Researcher: The target is an HPt domain-containing protein from Sphingobacterium: MSKYLYIQPDLIKNNMFGDDQMIKTFIGMYLTHCQTDFNNLSQAVEQQDLAEISSKAHHMKPTMAYIGAKELHVQFQVLETAARRGTDLALILPLFHDLKKQFNHVMMELDHFYSSLS

The starting nanobody, numbered sequentially along its chain, is: QVQLQESGGGLVQAGGSLRLSCTASGRTFSILTMGWFRQAPGKEREFVATVLMGDGYTDYADSVKGRFTISRDNAKNTVYLQMNSLKPEDTAVYYCAALVRTDRRYFYIENYWGQGTQVTVSS

The two are predicted to dock like this:
């Protein structure tokens, strides 16, 4: 039974050629830098800057794909596209609320996976 | 194409209540967010309330919190705006808006607007 609902450890291992030390090093960096990048997106939302929202959401997509967070990857794509089209921020904010909740779940799973590596 | 049809506007005395509704029709993959905006004469359109159609998360403009409630009926692709304790400052044309994903395969996100419904609050 998989412990992971949002990330794909097997995909991560395949992307890193199964080297546990390499995996642990990358995931450690991701736990820090991914949160920083998400905070930058959050700031763009707070500043109501659609161009920055689109840019920061775009930046998050490859990071999510790398860890196999398929659903969150789609959510960043939706947010990026809505912002790029100039959608009124009030229609975007509920999407960001849901995305933030899912992002926090992904980060929890990633931390657990990190701790499980030797 | 998606069409939004508002109803429920009208004339009401200050302190009174109105309920607006908005029904979305047409081909969609999913409706993501629906909401209400309003525009008073000579003023810019302003946000009133939104709801995330999936889990029902809502957001409100500060000026209407505690007086207005947005709700949804996913079976009917309809949202409602219950407006209580109406003030003359609430007088405006109220527009329904929807953010829609129109196709599953292609990431097409489109924003649609209704025609608007007049709400007039007399003192």
């Amino acid at each position: 039974m998989s412990k992971y609902l949002y990330i794909q450890p097997d995909l991560i291992k395949n992307n890193m050629f199964g080297d546990d030390q390499m995996i642990k090093t990358f995931i450690g960096m991701y736990l820090t830098h991914c949160q920083t990048d998400f905070n930058n997106l959050s700031q763009a939302v707070e500043q109501q800057d659609l161009a920055e929202i689109s840019s920061k959401a775009h930046h998050m997509k490859p990071t999510m794909a790398y860890i196999g967070a398929k659903e969150l990857h789609v959510q960043f794509q939706v947010l990026e596209t809505a912002a790029r089209r100039g959608t009124d921020l009030a229609l975007i904010l509920p999407l960001f609320h849901d995305l933030k909740k899912q992002f926090n779940h992904v980060m929890m799973e990633l931390d657990h996976f990190y701790s499980s590596l030797s | 194409q998606v069409q939004l049809q508002e109803s429920g506007g009208g004339l009401v005395q200050a302190g009174g209540s109105l309920r607006l509704s908005c029904t979305a029709s047409g081909r969609t993959f999913s409706i993501l967010t629906m909401g209400w905006f309003r525009q008073a004469p000579g003023k810019e359109r302003e946000f009133v309330a939104t709801v995330l159609m999936g889990d029902g998360y809502t957001d409100y403009a500060d000026s209407v919190k505690g007086r207005f409630t947005i709700s949804r009926d996913n079976a009917k692709n309809t949202v409602y705006l219950q407006m209580n304790s109406l003030k003359p400052e609430d007088t405006a044309v109220y527009y329904c808006a929807a953010l829609v994903r129109t196709d599953r395969r292609y990431f097409y996100i489109e924003n649609y607007w209704g025609q608007g419904t007049q709400v007039t609050v007399s003192s």

Modeller: All structures and outcomes here come from computational predictions of the binding interface, not from measurements.

Researcher: The first trial edits the starting design, our baseline. Is the effect of Y57T/I109H on affinity positive, negative or null?

Modeller: Strongly negative, by prediction. In the baseline, the binder's Tyr57 in CDR2 rests against the target's Pro94 and His97. Ile109 in CDR3 lies against the target's Val78, Thr81 and Ala82, with a backbone hydrogen bond to Arg85. The variant has no reliable pose, and either edit could be responsible.

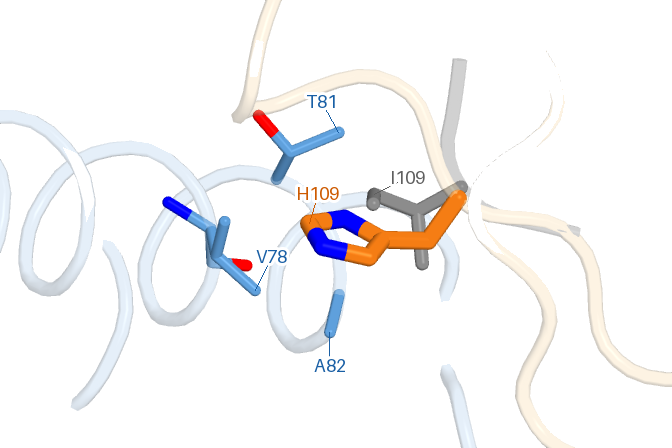
I109H laid onto the baseline pose near target Val78, Thr81 and Ala82, with the old side chain gray, the new one orange and target residues blue. Here and below, any dashes link polar atoms that lie close in one sampled model; a bond that most other predictions lack is treated as absent in the text.

Researcher: Can the L32I variant out-bind the baseline?

Modeller: No, it is predicted to fall short. Leu32 in CDR1 sits against the target's Leu95, whereas isoleucine only grazes the target's Val78. The binder's neighbouring Thr33 also loses contact with target Pro94. These side chains are isomers, so shape probably matters here.

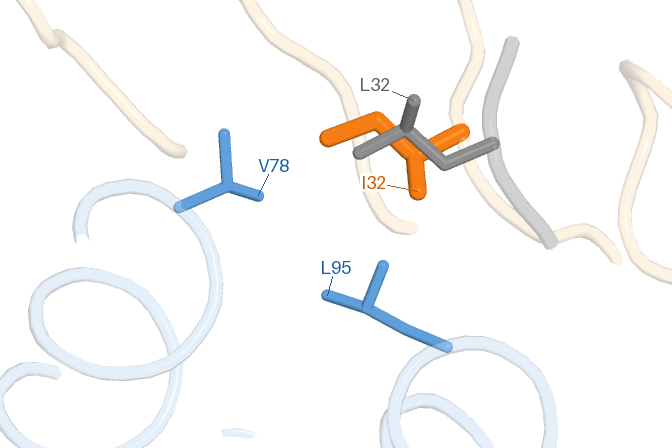
L32I with target Val78 and Leu95.

Researcher: How does Y57F/L99Q change affinity?

Modeller: The prediction is a sharp fall, with no dependable pose. Tyr57 loses its hydroxyl, while Leu99 in CDR3, which touches the target's Thr87, turns polar. Burying an unpaired amide could be costly, but the two effects cannot be separated.

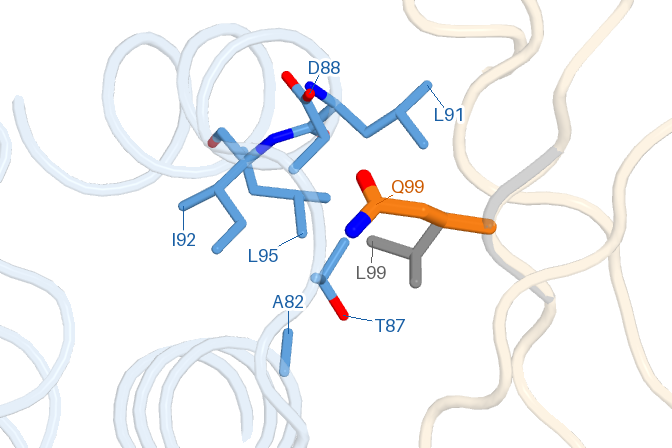
L99Q laid onto the baseline pose near target Thr87, Leu91 and Leu95.

Researcher: Does L32F compromise binding?

Modeller: Yes, severely, in the prediction. Leucine's contact with the target's Leu95 gives way to a complex that cannot be placed with confidence. Phenylalanine is hydrophobic too, but its rigid ring may not fit the space.

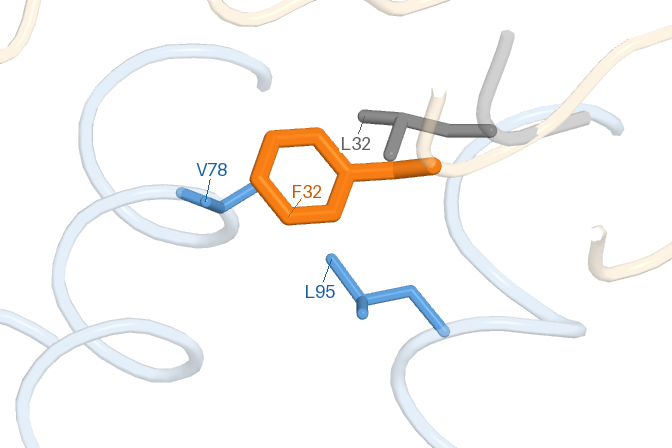
L32F with target Val78 and Leu95.

Researcher: Should N111V be avoided?

Modeller: No, it boosts predicted binding. Asn111 in CDR3 only brushes the target's Thr87 and Leu91, while valine settles against Leu91. A small hydrocarbon side chain plausibly suits that leucine better than a polar amide does. N111V joins the baseline.

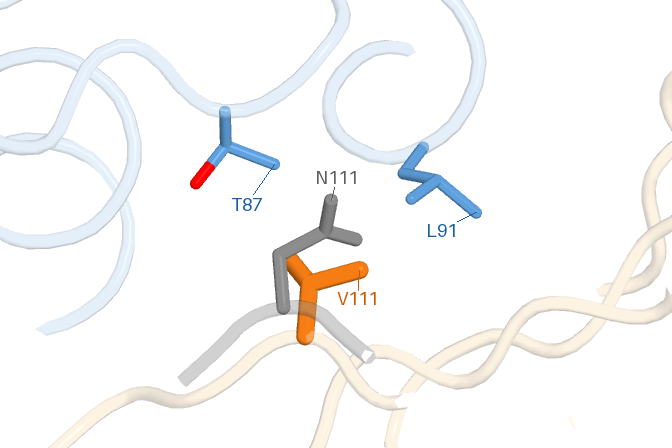
N111V with target Thr87 and Leu91.

Researcher: What is the effect of L52I/Y57R?

Modeller: It is predicted to be strongly negative. In this baseline, Leu52 in CDR2 meets the target's Pro94, Leu95 and Asp98, and Tyr57 still covers Pro94 and His97. Changing the leucine's branching and swapping the ring for a flexible, charged chain may disrupt that patch, but no trustworthy pose emerges to show how.

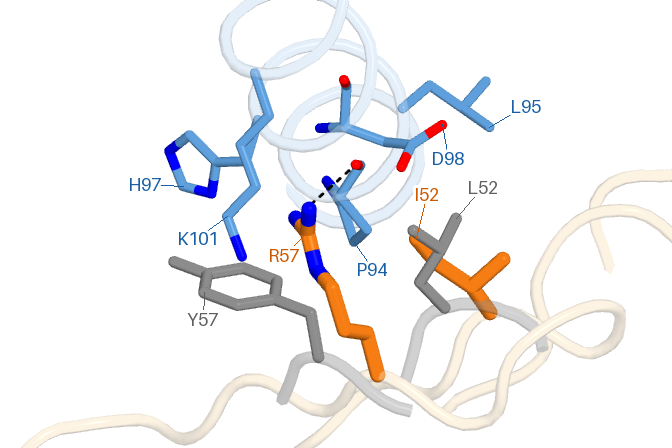
L52I/Y57R with target Pro94, Leu95, His97, Asp98 and Lys101.

Researcher: Can L32S/Y57G out-bind the baseline?

Modeller: No, its computed binding falls far short, and its placement is uncertain. Serine offers little to the target's Leu95, and glycine has no side chain to lay against Pro94 and His97. Either loss of surface could account for the drop.

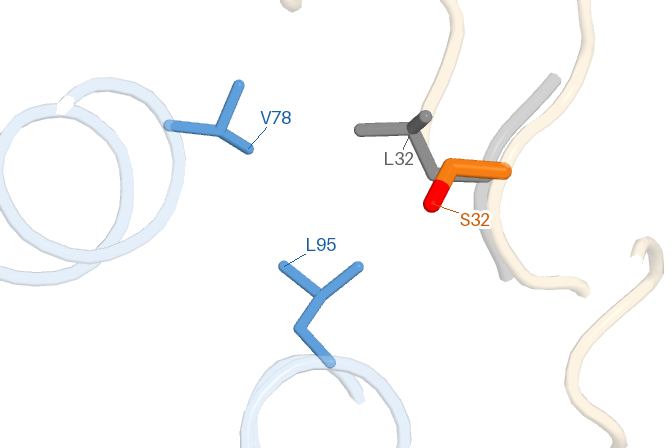
L32S laid onto the baseline pose near target Val78 and Leu95.

Researcher: How does L32T change affinity?

Modeller: It lowers predicted affinity greatly, again leaving no reliable pose. Threonine is shorter and more polar than leucine and may not reach the target's Leu95. Taken with isoleucine and phenylalanine, this suggests that binder position 32 needs leucine's particular reach and shape.

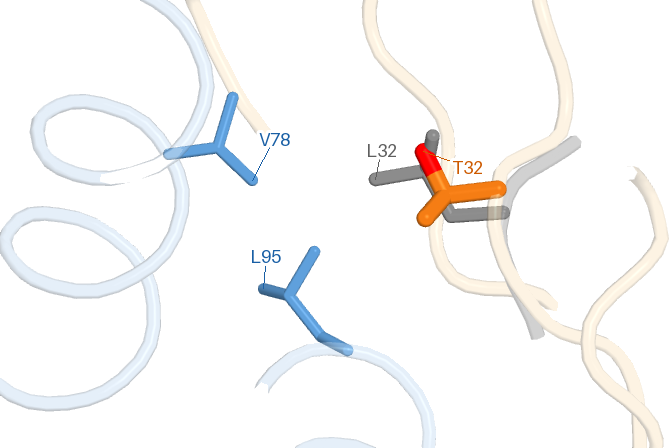
L32T with target Val78 and Leu95.

Researcher: Does T33V/R101L compromise binding?

Modeller: No, it is a predicted improvement. Thr33 in CDR1 touches the target's Leu91 and Pro94 and hydrogen-bonds to the backbone of Leu91. Valine gives up that bond, keeps the packing and adds Leu95. In CDR3, Arg101 only skims the target's Val74, whereas leucine nestles against Val78. Elsewhere, the binder's Thr50 loses its packing with target Ala90.

Both edits bring hydrocarbon to nonpolar surface, which may explain the gain, though neither can be credited alone. Both enter the baseline.

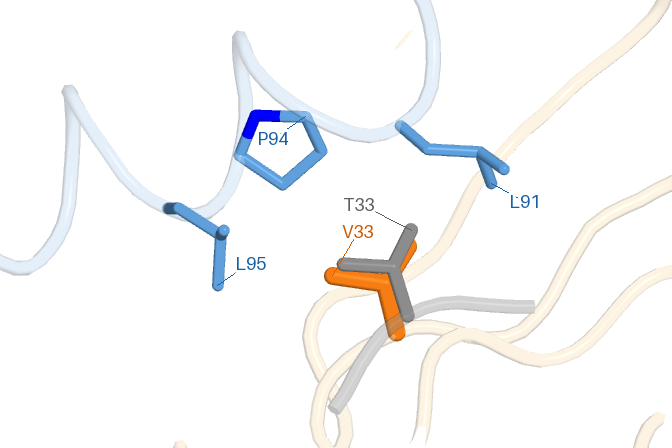
T33V with target Leu91, Pro94 and Leu95.

Researcher: Should Y106G be avoided?

Modeller: No, modelled binding rises. Tyr106 in CDR3 has no consistent contact with the target, but glycine makes a backbone hydrogen bond to the target's Thr81. Its flexibility probably lets the loop reach that partner, even though the binder's Phe107 comes away from target Val74. Y106G is carried forward.

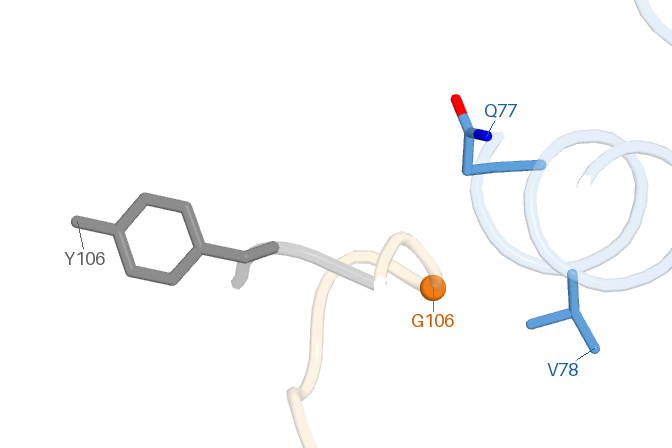
Y106G with the earlier binder laid onto the new pose, near target Qln77 and Val78.

Researcher: Is the effect of V33I/Y57S positive, negative or null?

Modeller: Strongly negative, as computed. In this baseline, Val33 contacts the target's Pro94 and Leu95, and isoleucine keeps those while also reaching Leu91. Tyr57 now leans on the target's His97, whereas serine loses that contact and just grazes Lys101. The missing ring is the likelier cause, although crowding by isoleucine cannot be excluded.

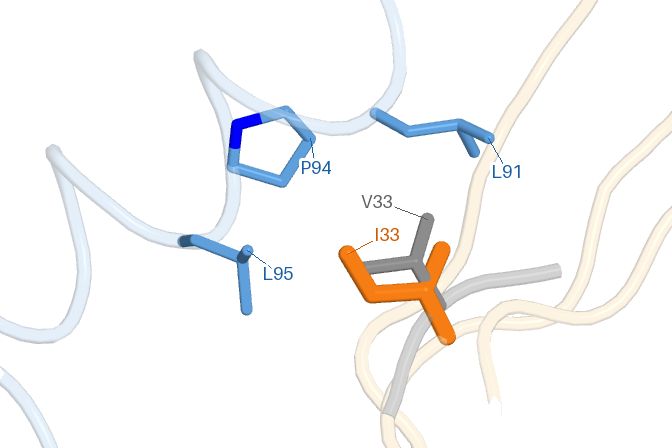
V33I with target Leu91, Pro94 and Leu95.

Researcher: Can the I109R variant out-bind the baseline?

Modeller: No, it is predicted to fall far short. Ile109 fits against the target's Thr81 and Ala82 while its backbone bonds to Arg85. Arginine would bring a long, positive side chain into that spot, near the target's own positive charge. Bulk or repulsion could explain why no convincing pose remains.

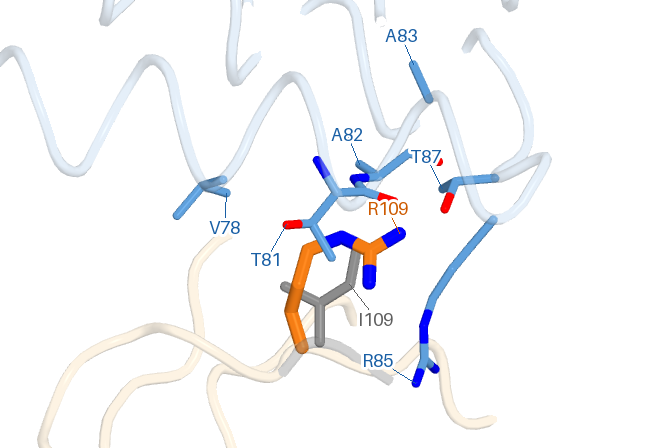
I109R laid onto the baseline pose near target Thr81, Ala82 and Arg85.

Researcher: How does I109W change affinity?

Modeller: Predicted affinity falls steeply. Tryptophan keeps isoleucine's contacts, extends its packing to the target's Val78 and Arg85, and adds a hydrogen bond to Thr81. However, the binder's Leu99 separates from target Leu91 and Leu95, and the binder's Leu101 from target Val78. The large ring seems to gain its contacts by displacing the rest of CDR3.

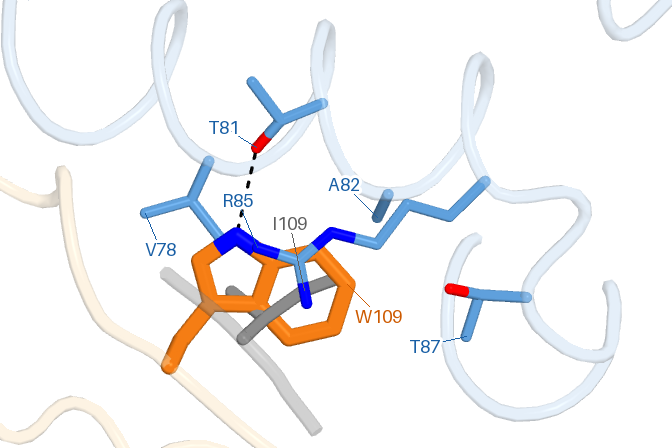
I109W with target Val78, Thr81, Ala82 and Arg85.

Researcher: Does D55Q compromise binding?

Modeller: Yes, the prediction has it weaker. Asp55 in CDR2 forms a salt bridge with the target's Lys101 but also sits near the like-charged Asp98. Glutamine removes both interactions and lies against Asp98, while the binder's Tyr57 regains target Pro94. The salt bridge is apparently worth more than the repulsion costs.

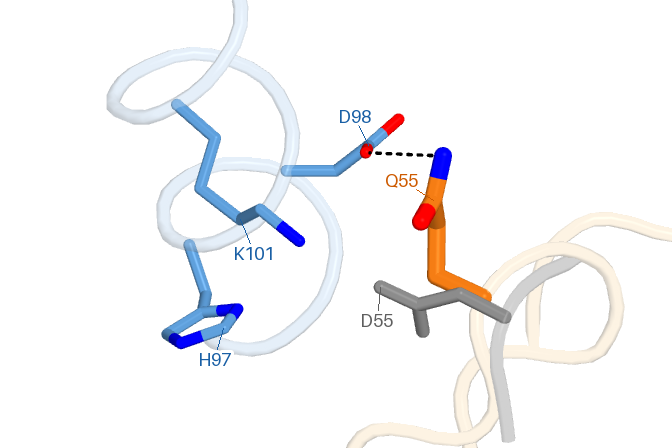
D55Q with target His97, Asp98 and Lys101.

Researcher: Should G106N/I109S be avoided?

Modeller: Yes, predicted binding drops. Asparagine loses glycine's backbone bond to the target's Thr81, although the binder's Phe107 forms one instead and regains target Val74. Serine makes only glancing contact with target Thr81, Ala82 and Arg85, and isoleucine's backbone bond is gone. The binder's Leu101 also leaves target Val78. The loop seems to settle more loosely, through either edit or both.

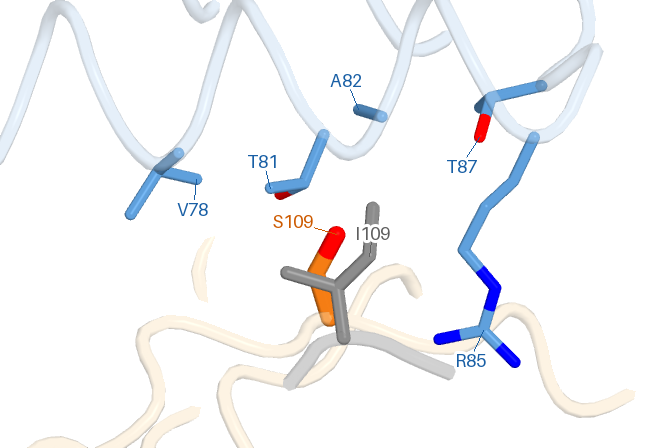
I109S with target Val78, Thr81, Ala82 and Arg85.

Researcher: What is the effect of T50I/Y57V?

Modeller: Strongly negative, by prediction. Thr50 in CDR2 only brushes the target's Ala90, Leu91 and Pro94, and isoleucine makes firmer contact with Pro94. Valine at 57, though, loses tyrosine's hold on the target's His97 and finds no lasting partner. That loss may outweigh the gain, but neither edit is tested alone.

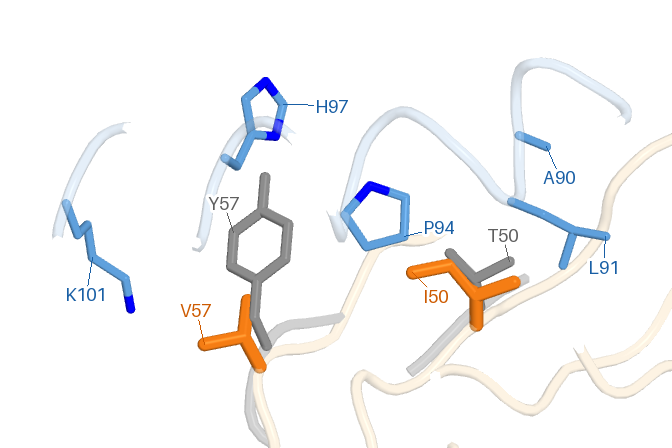
T50I/Y57V with target Ala90, Leu91, Pro94 and His97.

Researcher: Which design comes out best overall?

Modeller: The one carrying T33V/R101L/Y106G/N111V, which has a confidently modelled interface and is predicted to bind far better than the start: QVQLQESGGGLVQAGGSLRLSCTASGRTFSILVMGWFRQAPGKEREFVATVLMGDGYTDYADSVKGRFTISRDNAKNTVYLQMNSLKPEDTAVYYCAALVLTDRRGFYIEVYWGQGTQVTVSS

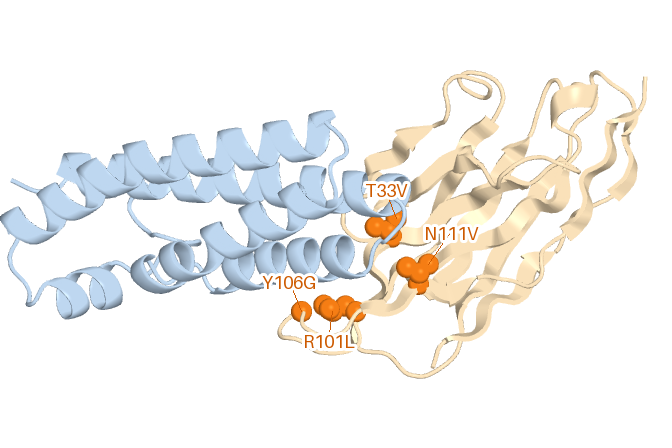
The final complex, with the target pale blue, the binder pale orange and the side chains that differ from the start as orange spheres.

Researcher: What does this target want from a binder?

Modeller: The predictions favor closely fitted aliphatic side chains around the target's Leu91, Pro94 and Leu95, supplied by the binder's Leu32, Val33, Leu52, Leu99 and Val111. The framework's Phe37 and Phe47 add aromatic cover around target Ala90. Along the other helix, the binder's Leu101 meets Val78, Phe107 meets Gln77, and Ile109 meets Thr81 and Ala82.

They also favor polar anchors: a flexible glycine at binder position 106 bonding through its backbone to target Thr81, and acidic Asp55 paired with target Lys101. The binder's Glu110 keeps its salt bridge to target Arg85, though no trial edits it.

The changes they disfavor are reshaping the binder's Leu32, putting bulk or positive charge at 109, and neutralizing Asp55. Tyr57 is best kept against the target's His97, since every variant replacing it fares far worse, although each also carries a second edit.